# Side-chain swaps in a nanobody against a bacterial SET domain-containing protein

The target is a bacterial SET domain-containing protein: MLLIKTYIDKSPIHGIGVFASEFIKKGTVIWEFNPLVDIILTPDQFKELPEVMQEFAEYISIPYPYGADNYCLSLDNGQYMNHSFDPNMGPCPERGVVDIALRDIPKGAEVMVDYSVEDHRTDWAELFKE

The starting nanobody, numbered sequentially rather than by an antibody scheme: EVQLVESGGGLVQAGGSLRLSCVASGINISNHDLAWYRQPPGNERDWVATIIKEVPIYADSVKGRFTVSRDNAKNTLYLQMNSLEPEDTATYYCWDYNTRIWGQGTLVTVSS

Here is the predicted structure of the unmutated complex.
Amino acid sequence: MLLIKTYIDKSPIHGIGVFASEFIKKGTVIWEFNPLVDIILTPDQFKELPEVMQEFAEYISIPYPYGADNYCLSLDNGQYMNHSFDPNMGPCPERGVVDIALRDIPKGAEVMVDYSVEDHRTDWAELFKE
Amino acid sequence: EVQLVESGGGLVQAGGSLRLSCVASGINISNHDLAWYRQPPGNERDWVATIIKEVPIYADSVKGRFTVSRDNAKNTLYLQMNSLEPEDTATYYCWDYNTRIWGQGTLVTVSS
Repeated sequence: MLLIKTYIDKSPIHGIGVFASEFIKKGTVIWEFNPLVDIILTPDQFKELPEVMQEFAEYISIPYPYGADNYCLSLDNGQYMNHSFDPNMGPCPERGVVDIALRDIPKGAEVMVDYSVEDHRTDWAELFKE
Repeated sequence: EVQLVESGGGLVQAGGSLRLSCVASGINISNHDLAWYRQPPGNERDWVATIIKEVPIYADSVKGRFTVSRDNAKNTLYLQMNSLEPEDTATYYCWDYNTRIWGQGTLVTVSS
């Protein structure tokens, strides 16, 4: 679940992106799992979905926690967040299961995560061929 | 210094019950996502159950028979195993998704 004010807009990187609606100080908690907003589908639950919904779930989900064999679907702007190998948000091992601002994020800046450290299912090299 | 130690395994007859414990030391697991895995003899490690904060999730093969829980005051993860079957024979491991650490395992043998 995103814990900061964001908006979605056209991204210069890829498709739709997530942008900060306000200044975000380094160390601010940006994301934390919440079962009211972040839905976990097991492999068996996924297989019970209609094919169109399986395609959607694969497209927008990440495994949660990292390395799990599941599909985490977020009911917020987090589903539109773009990948970067130089992200401005990421994990904080000292705080457990939260993502923090890795640096100050100006108002209007795109918020980005390194999916290579958050999603083990996706071939990110293949994704970036586009 | 960070360790996960499983206990409570043993020999049990089919239809019996066991309770496994995984005690964490060197970390506080109250904010961690945790799992039980099992490795049957001569096979790969299979997922059994995960607890994400307070939300348990189960593999179909154990759903309704096994219950995962935690006691944060004791820094301990539990697996209650009921209606045990010979196919449940395995070494059971606890796993911490946050630190990516395995326990040493505890052997469960279910005799027919």

All structures and binding outcomes here are computed predictions, not measurements.

## Design 1: isoleucine 57 to valine

Ile57 sits in the binder's CDR2 loop. The starting design, our first parent, has no reliable docked position, so its contacts are unknown. Against this parent, valine is predicted to bind more weakly. The pose stays uncertain, leaving the loss unexplained.

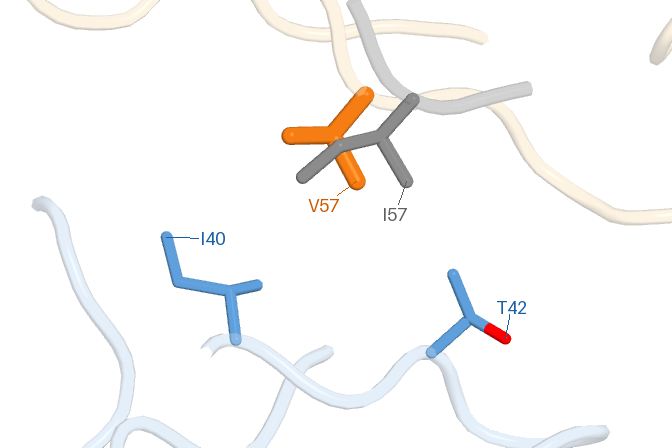
Isoleucine 57 to valine near target Ile40 and Thr42, with the old side chain gray, the new one orange and target residues blue. Throughout, dashed lines are the polar contacts of just the one model drawn; the description keeps to bonds found in a majority of the models.

## Design 2: tyrosine 97 to phenylalanine

Binder Tyr97, in CDR3, also has no known partners. With phenylalanine, predicted binding holds steady. Removing the hydroxyl does not settle the pose, and the parent stays.

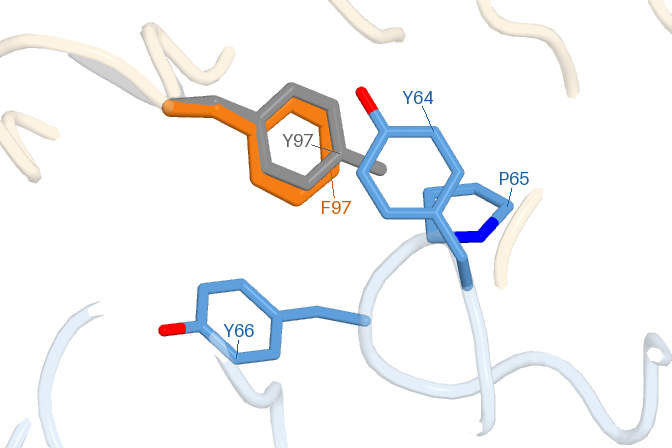
Tyrosine 97 to phenylalanine near target Tyr64, Pro65 and Tyr66, with the parent laid onto the new pose.

## Design 3: tyrosine 97 to lysine, arginine 100 to methionine

These swaps move a positive charge between two CDR3 positions with unknown contacts. Here the pair lowers predicted binding. No dependable pose emerges, and neither swap can be blamed alone.

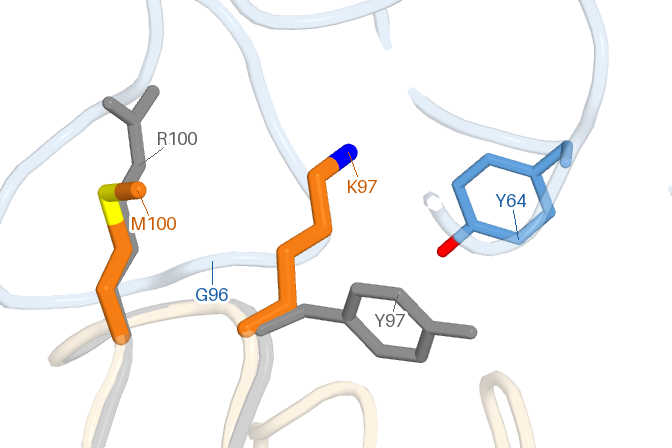
Tyrosine 97 to lysine and arginine 100 to methionine near target Tyr64 and Gly96, with the parent laid onto the new pose.

## Design 4: aspartate 33 to phenylalanine, isoleucine 52 to phenylalanine

Aromatic rings replace binder Asp33 in CDR1 and Ile52 in CDR2, neither yet placed against the target. This design likely ranks below the parent as a binder. The added bulk brings no clear docking arrangement.

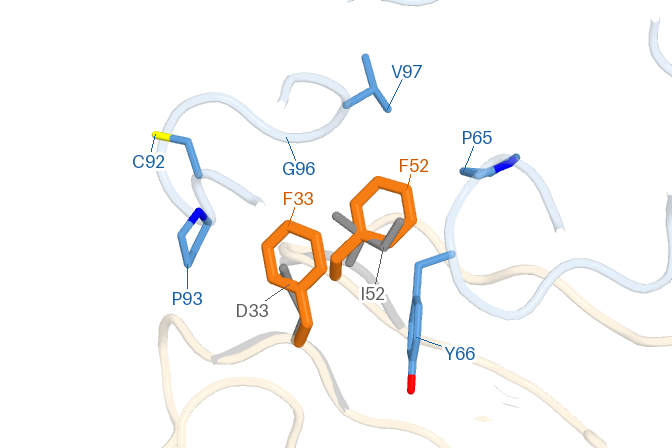
Phenylalanine swaps at 33 and 52 near target Pro65, Tyr66, Pro93 and Val97, with the parent laid onto the new pose.

## Design 5: isoleucine 52 to leucine, tyrosine 97 to isoleucine

Both binder positions, their partners still unknown, receive branched hydrophobic side chains. Compared with the parent, modelled binding is weaker. The pose is too uncertain to say why.

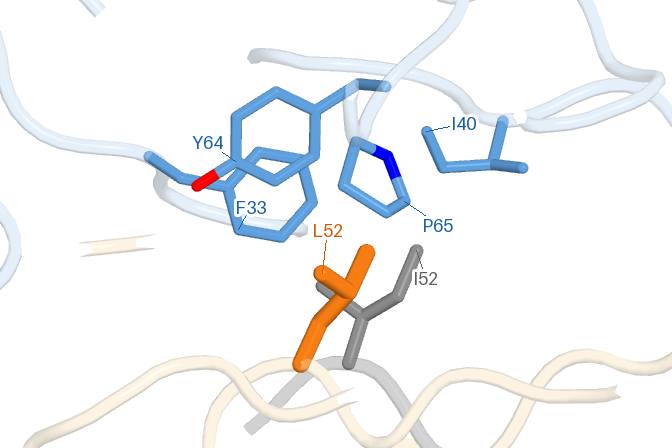
Isoleucine 52 to leucine near target Phe33, Ile40, Tyr64 and Pro65.

## Design 6: lysine 53 to asparagine

Binder Lys53, in CDR2, has no assignable contacts. With neutral, polar asparagine, predicted binding weakens. Docking remains unresolved, so simply removing this charge seems not to help.

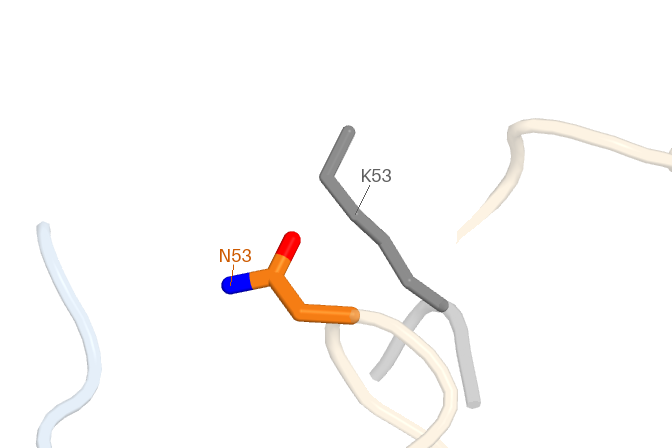
Lysine 53 to asparagine, with the parent laid onto the new pose and no target residue close enough to draw.

## Design 7: aspartate 33 to glutamine, isoleucine 52 to methionine

Longer, flexible side chains replace binder Asp33 and Ile52, whose partners remain unknown. Here the swaps lower computed binding. Again, no trustworthy pose offers an explanation.

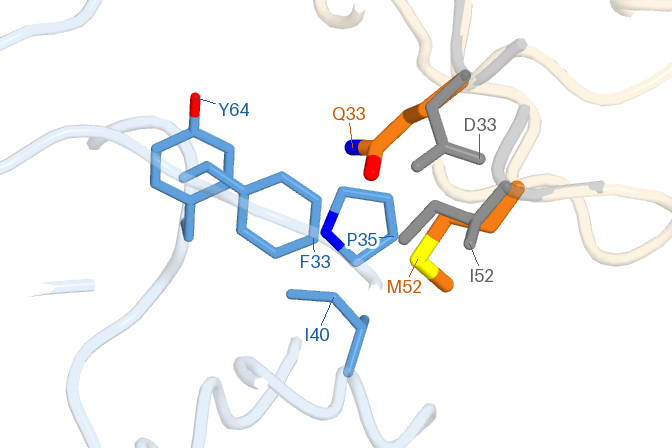
Aspartate 33 to glutamine and isoleucine 52 to methionine near target Phe33, Pro35, Ile40 and Tyr64, with the parent laid onto the new pose.

## Design 8: lysine 53 to leucine, tyrosine 97 to aspartate

CDR2 loses a positive charge and CDR3 gains a negative one, at positions with no established contacts. This design likely ranks above the parent as a binder, and becomes the new parent.

A credible pose appears. Binder Leu53 rests against target Val97, a hydrophobic pairing that may suit this spot better than lysine or asparagine. Binder Asp97 lies near target Glu118, where like charges should repel, so its contacts don't explain the gain. The credit belongs to the pair.

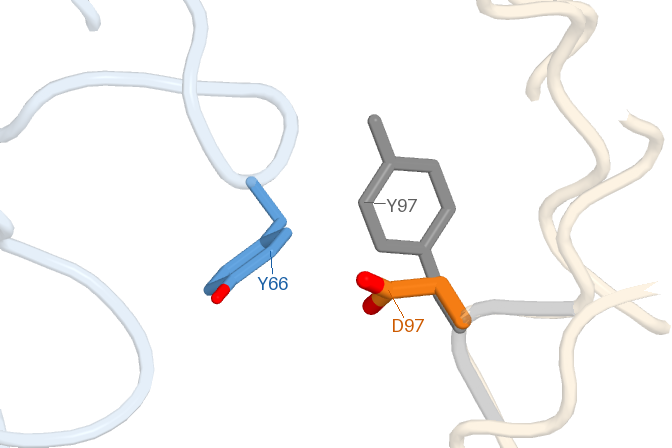
Tyrosine 97 to aspartate near target Tyr66, with the parent laid onto the new pose.

## Design 9: asparagine 28 to threonine, threonine 50 to isoleucine

Binder Asn28, in CDR1, makes no consistent contact, while Thr50, in CDR2, leans on target Tyr64. Against the parent, predicted binding is stronger, and both swaps carry forward.

Thr28 finds no regular partner either, but Ile50 reaches target Pro65 as well as Tyr64. A larger nonpolar side chain plausibly covers those rings better, though this design cannot separate the swaps.

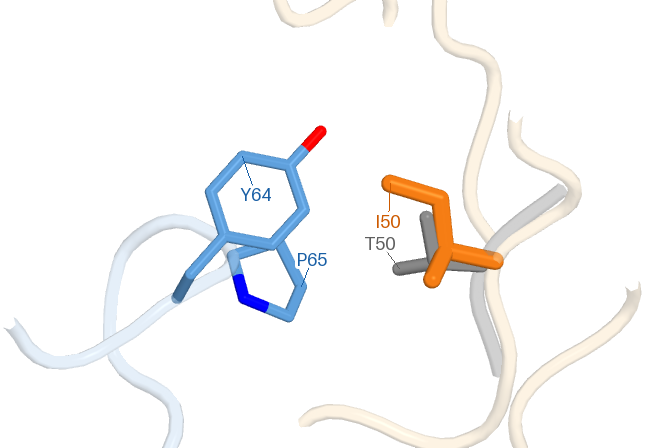
Threonine 50 to isoleucine beside target Tyr64 and Pro65.

## Design 10: aspartate 33 to alanine

Binder Asp33 hydrogen-bonds to target Tyr64 and the backbone of Val97, and sits against Gly96 and Val97. With alanine, predicted binding improves, making this the parent.

Ala33 only grazes target Tyr64 and Val97, but binder Asp97 now hydrogen-bonds to Tyr64. Binder Val55 gains contact with target Pro35, and binder Asn31 trades a backbone hydrogen bond with target Gly96 for packing. Binder Asp60 and Trp95 lose packing against target Thr42 and Tyr66, respectively. Burying a charge at position 33 may have cost more than its hydrogen bonds repaid, and a small side chain may let its neighbors settle.

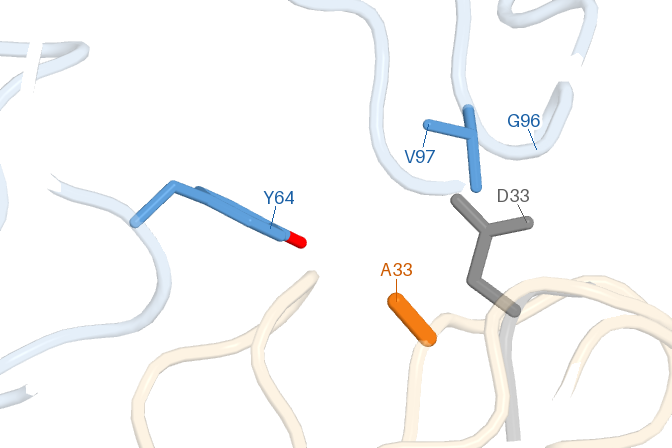
Aspartate 33 to alanine beside target Tyr64, Gly96 and Val97.

## Design 11: isoleucine 50 to threonine

Binder Ile50 covers target Tyr64 and Pro65. Here threonine lowers predicted binding, so isoleucine stays. Thr50 merely brushes both rings, and binder Asp97 loses its packing against Tyr64. This isolated swap supports the idea that position 50 needs hydrophobic bulk.

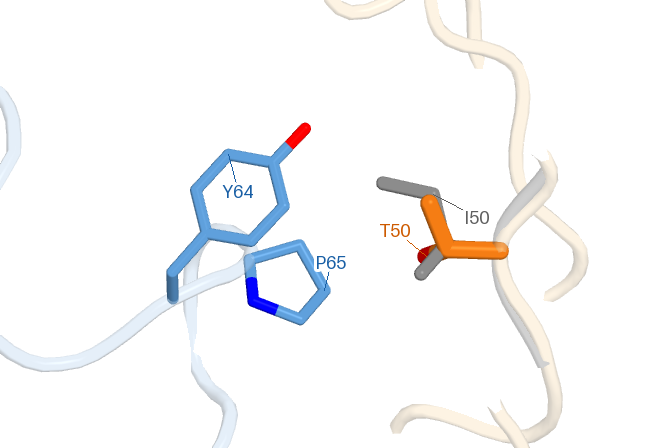
Isoleucine 50 to threonine beside target Tyr64 and Pro65.

## Design 12: asparagine 31 to tryptophan, asparagine 98 to arginine

Binder Asn31, in CDR1, touches target Gly96. Binder Asn98, in CDR3, lies against target Pro93 and hydrogen-bonds to the backbone of Pro93 and Gly96. With both swaps, the design likely ranks below the parent as a binder.

Yet contacts multiply. Trp31 forms backbone-to-backbone hydrogen bonds with target Gly96 and Val97. Arg98 lies along target Pro91, Cys92, Pro93 and Gly96, bonds to the backbone of Gly96 and Val98, and forms a salt bridge with Asp99. Binder Trp95 regains target Tyr66. These contacts don't explain the loss, but they show that more is not always better.

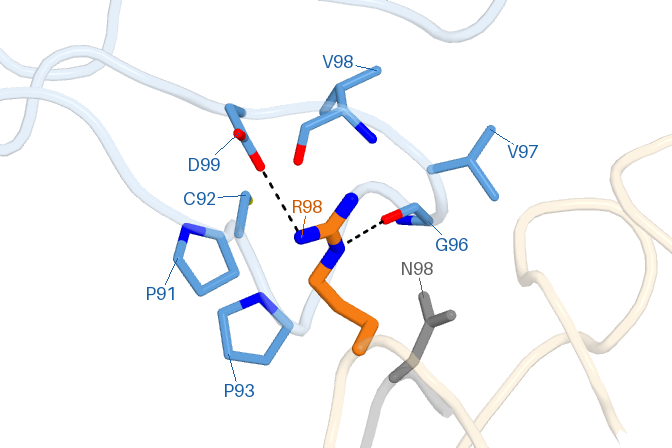
Asparagine 98 to arginine along the target stretch from Pro91 to Asp99.

## Design 13: aspartate 97 to tyrosine

Binder Asp97 nestles against target Tyr64 and hydrogen-bonds to it. Compared with the parent, tyrosine is predicted to bind far more weakly. The reliable pose disappears, suggesting that a short hydrogen-bond acceptor fits here and a large ring does not.

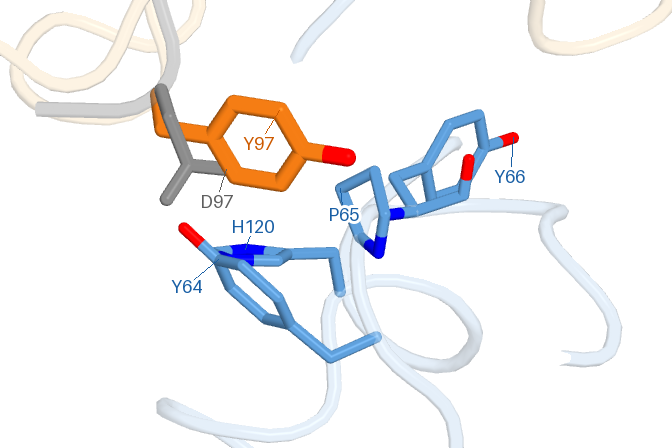
Aspartate 97 to tyrosine near target Tyr64, Pro65, Tyr66 and His120, with the variant laid onto the parent's pose.

## Design 14: asparagine 98 to valine, arginine 100 to phenylalanine

Binder Asn98 holds the target backbone at Pro93 and Gly96, while Arg100 just skims target Val117. With these swaps, predicted binding holds steady, and the parent stays.

Val98 fits against target Pro93, Gly96 and Val97, Phe100 meets target Glu118, and binder Asn31 gains a hydrogen bond to the backbone of target Arg95. The new contacts may offset the lost hydrogen bonds.

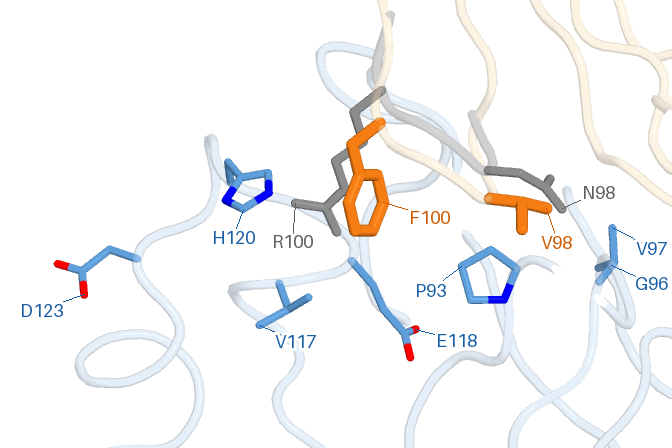
Asparagine 98 to valine and arginine 100 to phenylalanine near target Pro93, Gly96, Val97, Val117 and Glu118.

## Design 15: asparagine 31 to aspartate

Binder Asn31 rests on target Gly96. Here aspartate keeps predicted binding steady and is not carried forward. The similarly shaped side chain retains that contact. Target Glu118 gains a salt bridge with binder Arg100 but also comes near binder Asp97, so attraction and repulsion may cancel.

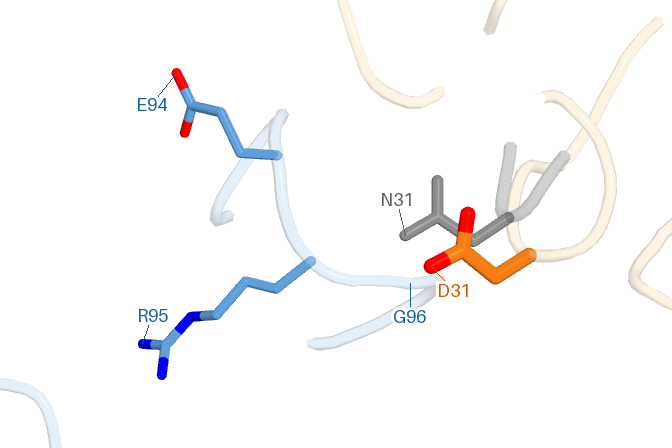
Asparagine 31 to aspartate beside target Glu94, Arg95 and Gly96.

## Design 16: arginine 100 to lysine

Binder Arg100 has only glancing contact with target Val117. With lysine, the design likely ranks alongside the parent as a binder, so arginine stays. Lys100 forms a salt bridge with target Glu118, which may add little because water competes for both charges.

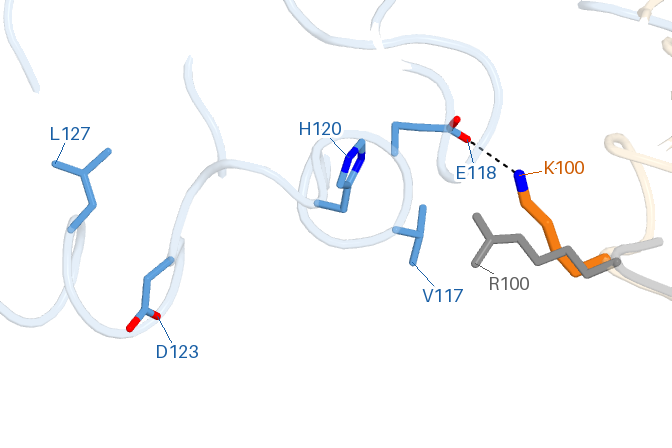
Arginine 100 to lysine near target Val117, Glu118, His120 and Asp123.

## Design 17: isoleucine 57 to arginine, arginine 100 to asparagine

Binder Ile57 sits against target Ile40, and Arg100 brushes target Val117. Against the parent, predicted binding is far weaker, and the pose becomes unreliable. Putting a charge into the isoleucine pairing is the likelier cause, since position 100 has tolerated other changes, but neither swap is tested alone.

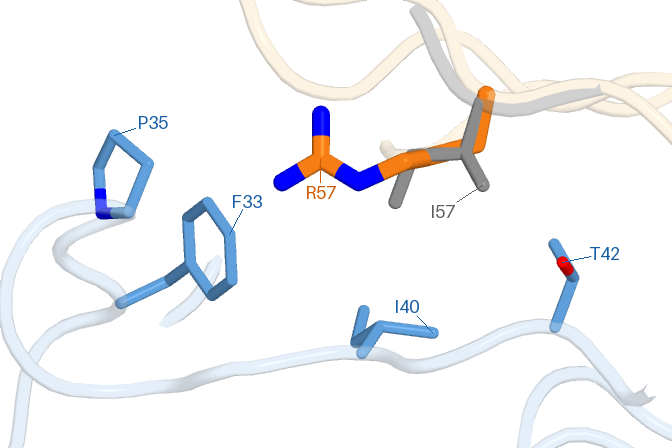
Isoleucine 57 to arginine near target Phe33, Pro35, Ile40 and Thr42, with the variant laid onto the parent's pose.

## The final design

Design 10 is the best overall, carrying Thr28, Ala33, Ile50, Leu53 and Asp97. It is predicted to bind far better than the start, with moderate confidence in the modelled interface.

Its sequence is: EVQLVESGGGLVQAGGSLRLSCVASGITISNHALAWYRQPPGNERDWVAIIILEVPIYADSVKGRFTVSRDNAKNTLYLQMNSLEPEDTATYYCWDDNTRIWGQGTLVTVSS

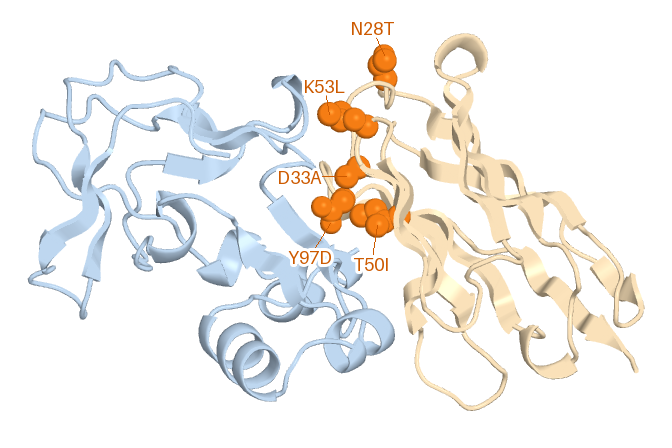
The final complex, with the target pale blue, the binder pale orange and side chains that differ from the start as orange spheres.

## What this target wants from a binder

The predictions favor a hydrophobic CDR2. Binder Ile50 covers target Tyr64 and Pro65, while Ile52 meets target Phe33, Tyr64 and Val97. Binder Leu53, Val55 and Ile57 pair with target Val97, Pro35 and Ile40, respectively.

They also favor small, neutral alanine at binder position 33 and a short acceptor, aspartate, at 97 to engage target Tyr64. Binder Asn31 and Asn98 meet the target's Pro93 to Gly96 stretch, and along with position 100 they allow some variation.

The framework makes contacts too, though no swap tests them. Binder Tyr37 and Trp102 flank target Tyr66, and Trp47 lies against target Pro65, Ala68 and Asn70. Binder Asp60 hydrogen-bonds to target Thr42 and the backbone of Asp44, despite the latter's like charge.

The predictions argue against tyrosine at binder position 97, threonine at 50, aspartate at 33 and, less certainly, a charge at 57. Every design that replaces Ile52 fares worse, though always with a second swap and an uncertain pose. Extra salt bridges to target Asp99 or Glu118 bring no predicted gain in these designs.